Student: What is the starting design, and how does it sit on its target?

Tutor: It is an 84-residue helical minibinder against a DUF4296 domain-containing protein from Bacteroidota. Every structure and outcome here is computed, and none is measured.

Student: Here is the target sequence: MTNKLFVFFLTLALVAGCGPVEENKSKKIPQNILNLDKMAELIADLQIAESVLNELQRNGEYDKSKAATLMSSIFETNGITQQAFDESRLFYENNPHLYELVYEKVITLLTEKQTELTVKAQKDSVLRKMPLPQ

And here is the starting binder: MSEEERKEEEYEAFKEGISEAIELLKERLEKIRETGKIDEETYIELAIARAQFNFAKFIYEQYFEDYPGGEELLDEFEELLNER

Folding the sequences together gives this model.
Amino acid sequence: MTNKLFVFFLTLALVAGCGPVEENKSKKIPQNILNLDKMAELIADLQIAESVLNELQRNGEYDKSKAATLMSSIFETNGITQQAFDESRLFYENNPHLYELVYEKVITLLTEKQTELTVKAQKDSVLRKMPLPQ
Amino acid sequence: MSEEERKEEEYEAFKEGISEAIELLKERLEKIRETGKIDEETYIELAIARAQFNFAKFIYEQYFEDYPGGEELLDEFEELLNER
């Protein structure tokens, strides 16, 4: 059950050992920059989109128009412009300890989505096998 | 232990973490090849691997730039993400 992925994430703690005070982190972020939660939510969606696009490319179904539509819908769904994301990425790249926290949250969000899908699939399988008189 | 020795130990642990992520990705790709199925769960699993890669690349560039062996590991990771 315990795997070395936790060791990988614990490497962060070793590197960040001299900057432990992270109180009010959202208050250190300029108004025009996505806060940790918003940044992580957007990055998680972009990672999923990237995996979809890579699979389309692998099976010969990649289409630049489809990719642009997918990316546009992700920004629209999150209520965020491409420009706001680009500015935020630059800010976090210049503030590595904050960016580390963003990525911890990204992995957590994706893992939660994975768990939700597993539970839903099990529930749907059970319901499908139960005869429902209509 | 000197600061340099501590950082060398951190780097070796970091490389081991990348190697484990690579091995997990290989296992997922093997299962995809065996089943022939790409579903929503598979996309999430591949997204997790991509996030691990992007994060590892960021950490390498910030803290371990030019350390030996890391670029080769990250290149291997990226190639697996972009190939079957």

Tutor: The binder's second helix makes most of the contacts. Its Tyr43, Ile44 and Ala47 lie against a patch formed by the target's Ile48, Ser51, Val52 and Leu110. Farther along, its Phe55 and Phe58 reach the target's Pro96, Tyr99, Glu100 and Tyr103. The first helix touches the target's N-terminal segment.

Student: With that design as the reference, what do isoleucine in place of the binder's Phe14 and threonine in place of its Ile48 do?

Tutor: Predicted binding is weaker. Position 14 loses the target's Phe8, while Thr48 keeps the target's Leu110 and adds a hydrogen bond to Gln114. Lost nonpolar contact may outweigh that bond, but neither mutation is isolated.

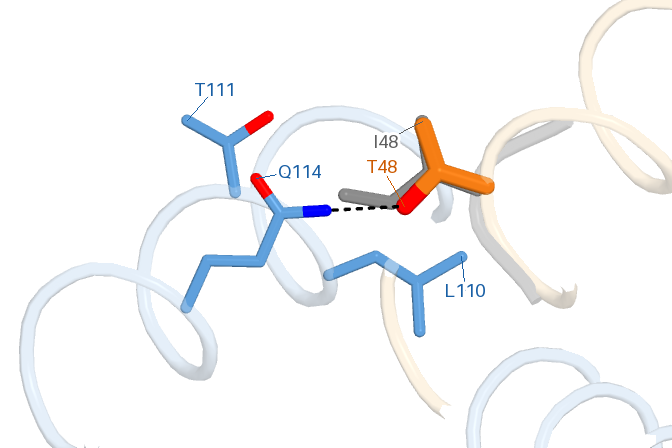
Threonine in place of Ile48 near the target's Leu110, Thr111 and Gln114, with the old side chain gray, the new one orange and target residues blue. Only one of the repeated predictions is pictured each time, with dashes for its possible hydrogen bonds; a bond that most other predictions lack is treated as absent in the text.

Student: What about methionine in place of Gly17?

Tutor: The mutant ranks about the same and is not kept. Glycine only grazes the target's Phe8, whereas methionine rests against Phe8 and Leu12, so this extra contact seems to count for little.

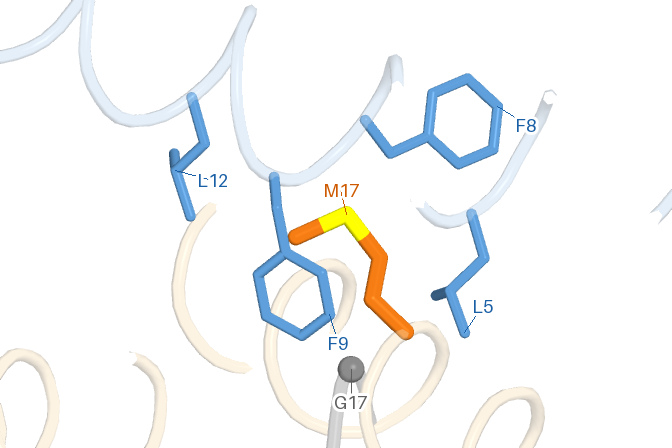
Methionine in place of Gly17, with the target's Leu5, Phe8, Phe9 and Leu12.

Student: And lysine in place of Phe55?

Tutor: Computed binding goes up, and this becomes the reference. Phenylalanine touches the target's Phe9, Leu12, Glu100 and Tyr103. Lysine retains Tyr103 and forms a salt bridge with Glu104. This acidic edge probably suits a flexible, positively charged side chain better than a bulky nonpolar ring.

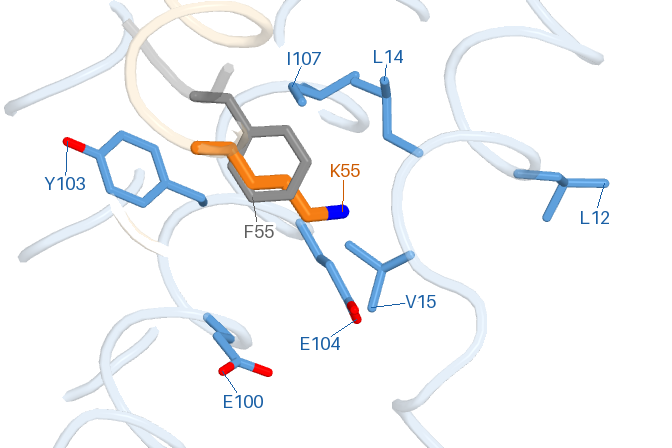
Lysine in place of Phe55, with target residues including Glu100, Tyr103 and Glu104.

Student: How do leucine in place of Ala51 and arginine in place of Gln62 fare?

Tutor: They rank far worse. Leu51 presses against the target's Tyr103, Val106 and Ile107, which alanine only brushes, and the binder's Ala47 loses the target's Leu110. Position 62 stays on the target's Pro96. Leucine may prop the helices apart, though arginine could share the blame.

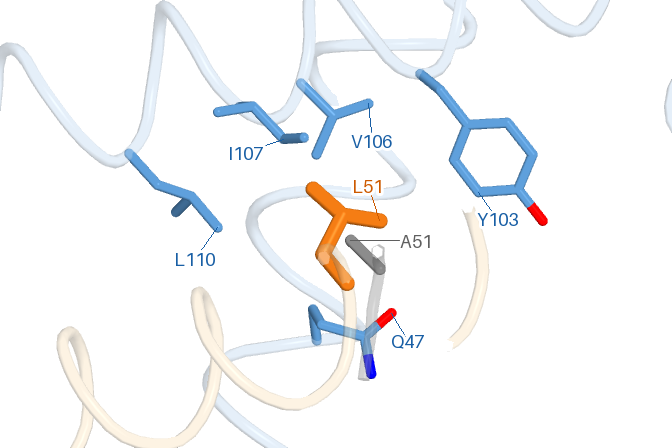
Leucine in place of Ala51, with the target's Gln47, Tyr103, Val106, Ile107 and Leu110.

Student: Suppose we have leucine in place of Tyr43 and alanine in place of Lys55?

Tutor: Predicted binding is about level, so the reference stands. Leu43 keeps the backbone hydrogen bond to the target's Ser51 and contact with Val52, but loses Glu55. Ala55 still touches the target's Tyr103 without a salt bridge. Unless the mutations offset each other, the earlier gain may owe much to simply removing phenylalanine.

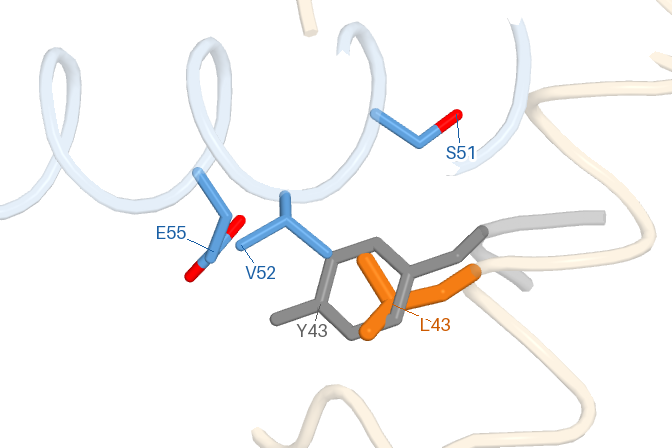
Leucine in place of Tyr43, with the target's Ser51, Val52 and Glu55.

Student: What does leucine in place of Gln62 do?

Tutor: It is predicted to impair binding. Both side chains lie against the target's Pro96, and the binder shifts its pose. The contacts offer no clear explanation.

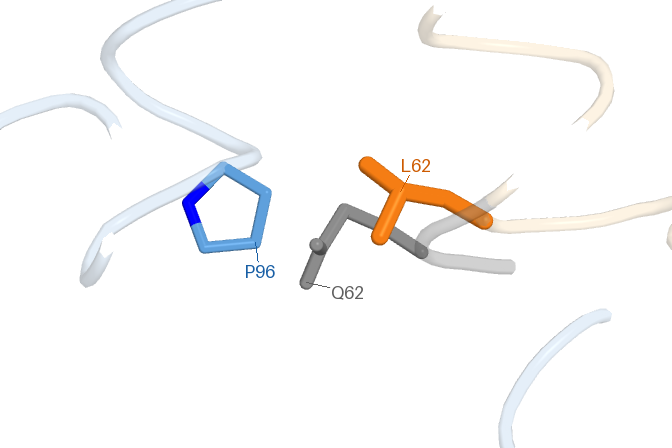
Leucine in place of Gln62, with the target's Pro96.

Student: And valine in place of Ala47?

Tutor: Computed binding goes down sharply. Valine still meets the target's Gln47, Ile48 and Leu110, but the binder moves, and positions 43 and 47 both lose their backbone hydrogen bonds to the target's Ser51. The site appears too tight for two more methyl groups.

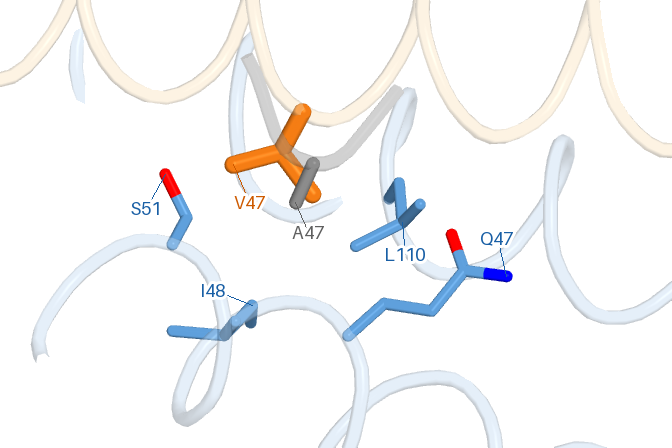
Valine in place of Ala47, with the target's Gln47, Ile48, Ser51 and Leu110.

Student: What happens with aspartate in place of Glu20?

Tutor: The ranking is essentially unchanged, and glutamate stays. The pose shifts, but neither residue has a lasting contact with the target.

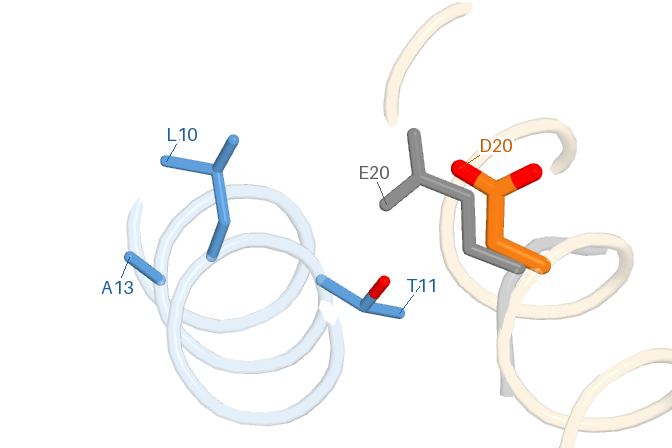
Aspartate in place of Glu20, with the target's Leu10, Thr11 and Ala13.

Student: How about valine in place of Ala21 with glycine in place of Ala51?

Tutor: The pair is predicted to destabilize the complex greatly. Val21 gains the target's Phe9, and Gly51 makes a backbone hydrogen bond to the target's Gln47. However, the binder repositions and its Glu45 loses a hydrogen bond to the target's Gln114. Glycine may loosen the helix, although valine's part is unknown.

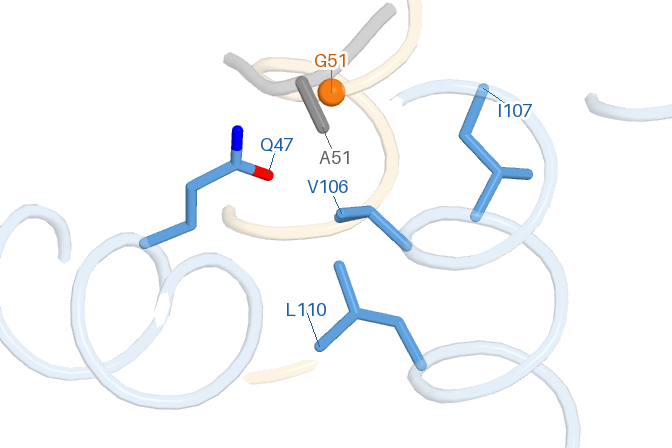
Glycine in place of Ala51, with the target's Gln47, Val106, Ile107 and Leu110.

Student: And glutamine in place of Glu83?

Tutor: Computed binding hardly moves, so it is not adopted. A glancing contact with the target's Arg58 becomes a hydrogen bond, but glutamine gives up the negative charge, perhaps making an even trade.

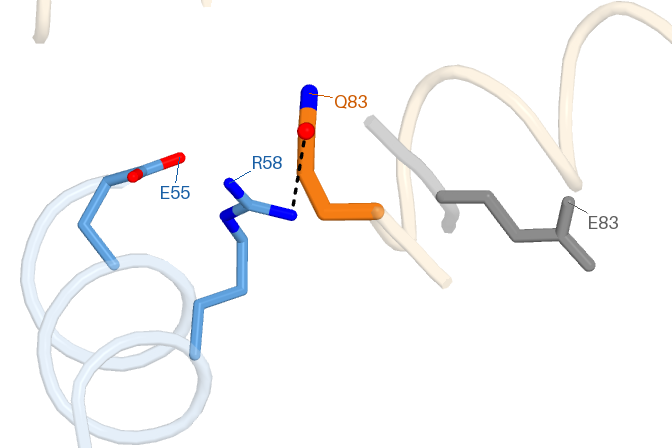
Glutamine in place of Glu83, with the target's Glu55 and Arg58.

Student: What about leucine in place of Phe14 and isoleucine in place of Arg84?

Tutor: That mutant ranks worse. Phe14 has no stable target contact in this reference, and leucine only skims the target's Leu12. Arg84 forms a salt bridge with the target's Glu55 and lies against Arg58 despite their like charges, while isoleucine scarcely reaches the surface. The lost bridge is a plausible cause, though it is not isolated.

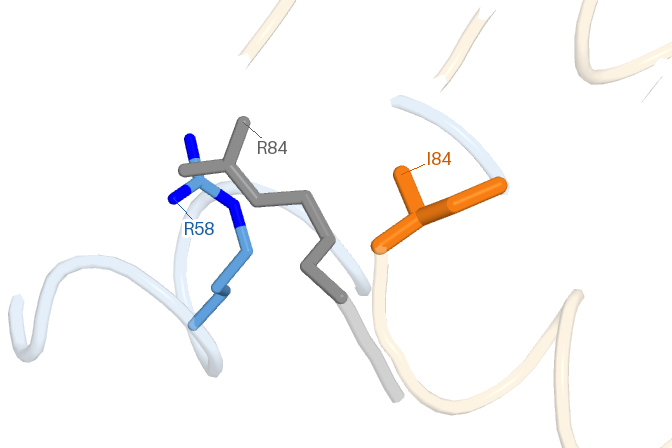
Isoleucine in place of Arg84 near the target's Arg58, with the old binder laid onto the new pose.

Student: What comes of isoleucine in place of Glu40?

Tutor: Predicted binding is weaker. Both residues touch the target's Leu117, so the contacts leave this unexplained. Glutamate may simply suit the start of a helix better.

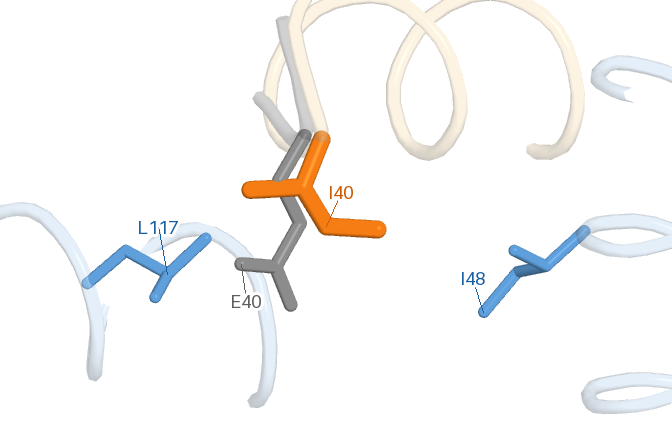
Isoleucine in place of Glu40, with the target's Ile48 and Leu117.

Student: And aspartate in place of Ala47 with lysine in place of Arg50?

Tutor: Together they are predicted to impair binding severely. Lys50 gains a salt bridge with the target's Glu50, and Asp47 hydrogen-bonds to the target's Gln47 and Ser51. But position 47 loses the target's Leu110, and the binder's Tyr43 leaves the target's Ser51 and Val52. A larger, charged group in that tight site is the likelier cause.

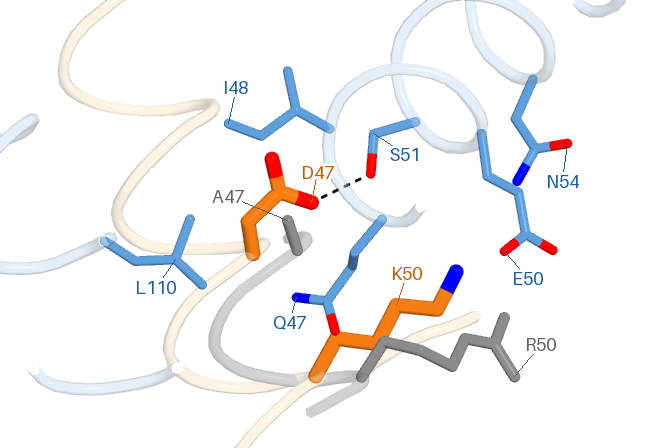
Aspartate in place of Ala47 and lysine in place of Arg50, with target residues including Gln47, Ile48, Glu50 and Ser51.

Student: How do valine in place of Ile38 and threonine in place of Glu45 fare?

Tutor: They are predicted to stabilize the complex, and both enter the reference. Position 38, in a loop, still touches the target's Glu55, and position 45 still hydrogen-bonds to the target's Gln114. The contacts reveal neither the reason nor which mutation helps.

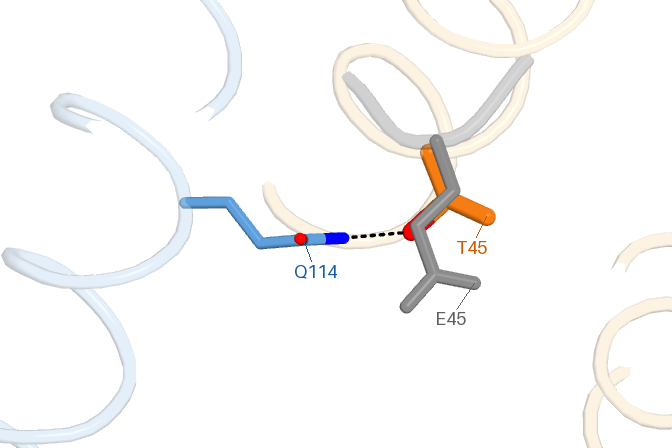
Threonine in place of Glu45, with the target's Gln114.

Student: What about alanine in place of Leu46 and glutamate in place of Asn54?

Tutor: Computed binding goes down. Position 46 loses the target's Glu55, position 54 stays on the target's Tyr103, and the pose shifts. Either the lost contact or added negative charge near an acidic surface could be responsible.

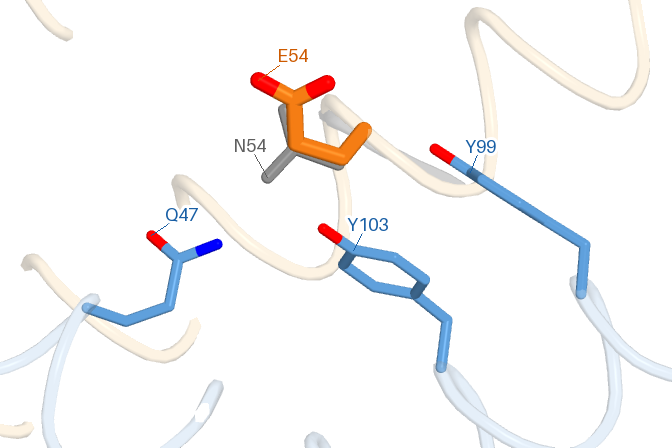
Glutamate in place of Asn54 near the target's Gln47, Tyr99 and Tyr103, with the old binder laid onto the new pose.

Student: And isoleucine in place of Ala47 with phenylalanine in place of Tyr63?

Tutor: The mutant ranks much worse. Phe63 settles against the target's His97, which tyrosine only grazes. Ile47 keeps alanine's neighbors, but the binder shifts and both backbone hydrogen bonds to the target's Ser51 disappear. The resemblance to the Val47 mutant suggests crowding again.

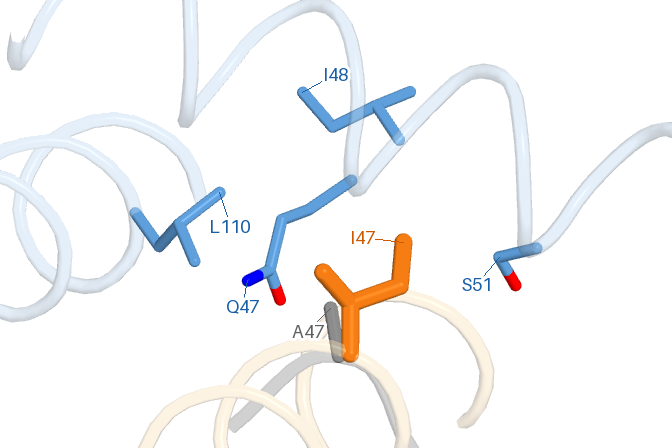
Isoleucine in place of Ala47 near the target's Gln47, Ile48, Ser51 and Leu110, with the old binder laid onto the new pose.

Student: What does isoleucine in place of Tyr63 do?

Tutor: Predicted binding is stronger, making this the reference. Tyrosine brushes the target's Pro96, His97 and Glu100, and isoleucine brushes only His97. Meanwhile, the binder's Ala51, Lys55 and Phe58 gain the target's Tyr103, Glu100 and Glu93, respectively. Removing the ring may let the helix seat more closely.

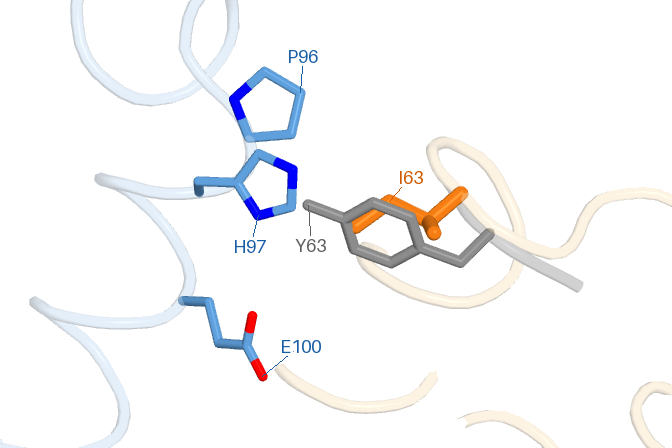
Isoleucine in place of Tyr63, with the target's Pro96, His97 and Glu100.

Student: And arginine in place of Lys55?

Tutor: It ranks worse, so lysine stays. Arginine retains the target's Tyr103, but the salt bridge moves from Glu104 to Glu100. Positive charge alone seems insufficient, and the broad guanidinium group may fit less well.

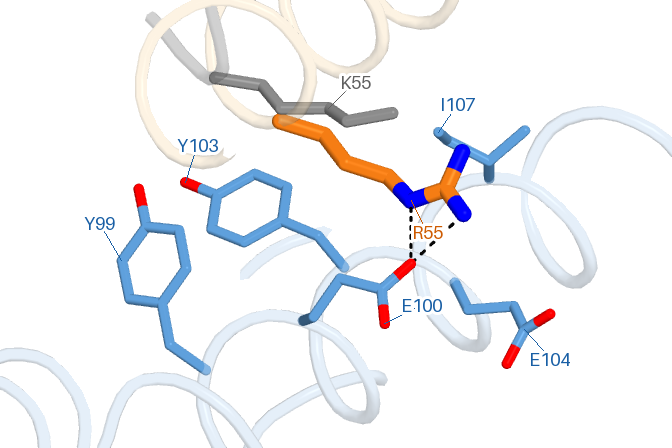
Arginine in place of Lys55, with the target's Tyr99, Glu100, Tyr103, Glu104 and Ile107.

Student: Which design is best overall?

Tutor: The one carrying Val38, Thr45, Lys55 and Ile63. It ranks far better than the start, and its interface is predicted with confidence.

Its sequence is: MSEEERKEEEYEAFKEGISEAIELLKERLEKIRETGKVDEETYITLAIARAQFNKAKFIYEQIFEDYPGGEELLDEFEELLNER

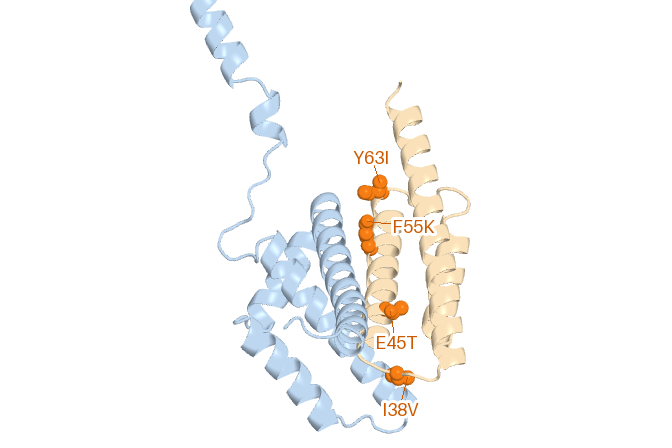
The final complex, with the target pale blue, the binder pale orange and side chains that differ from the start as orange spheres.

Student: So what does this target want from a binder?

Tutor: The predictions favor a closely seated helix. Binder positions 43, 44 and 48 supply nonpolar bulk around the target's Ile48, Val52 and Leu110, and Phe58 covers the target's Pro96 and Tyr99. Position 47 should stay alanine, preserving the backbone hydrogen bonds to the target's Ser51, and alanine looks safest at 51 too.

At the binder's edges, they favor lysine over phenylalanine or arginine at 55, isoleucine over tyrosine at 63, and Val38 paired with Thr45. Arg84, facing the target's Glu55, seems worth keeping. They disfavor isoleucine at 40, leucine at 62 and, above all, extra bulk where the helix lies closest to the target.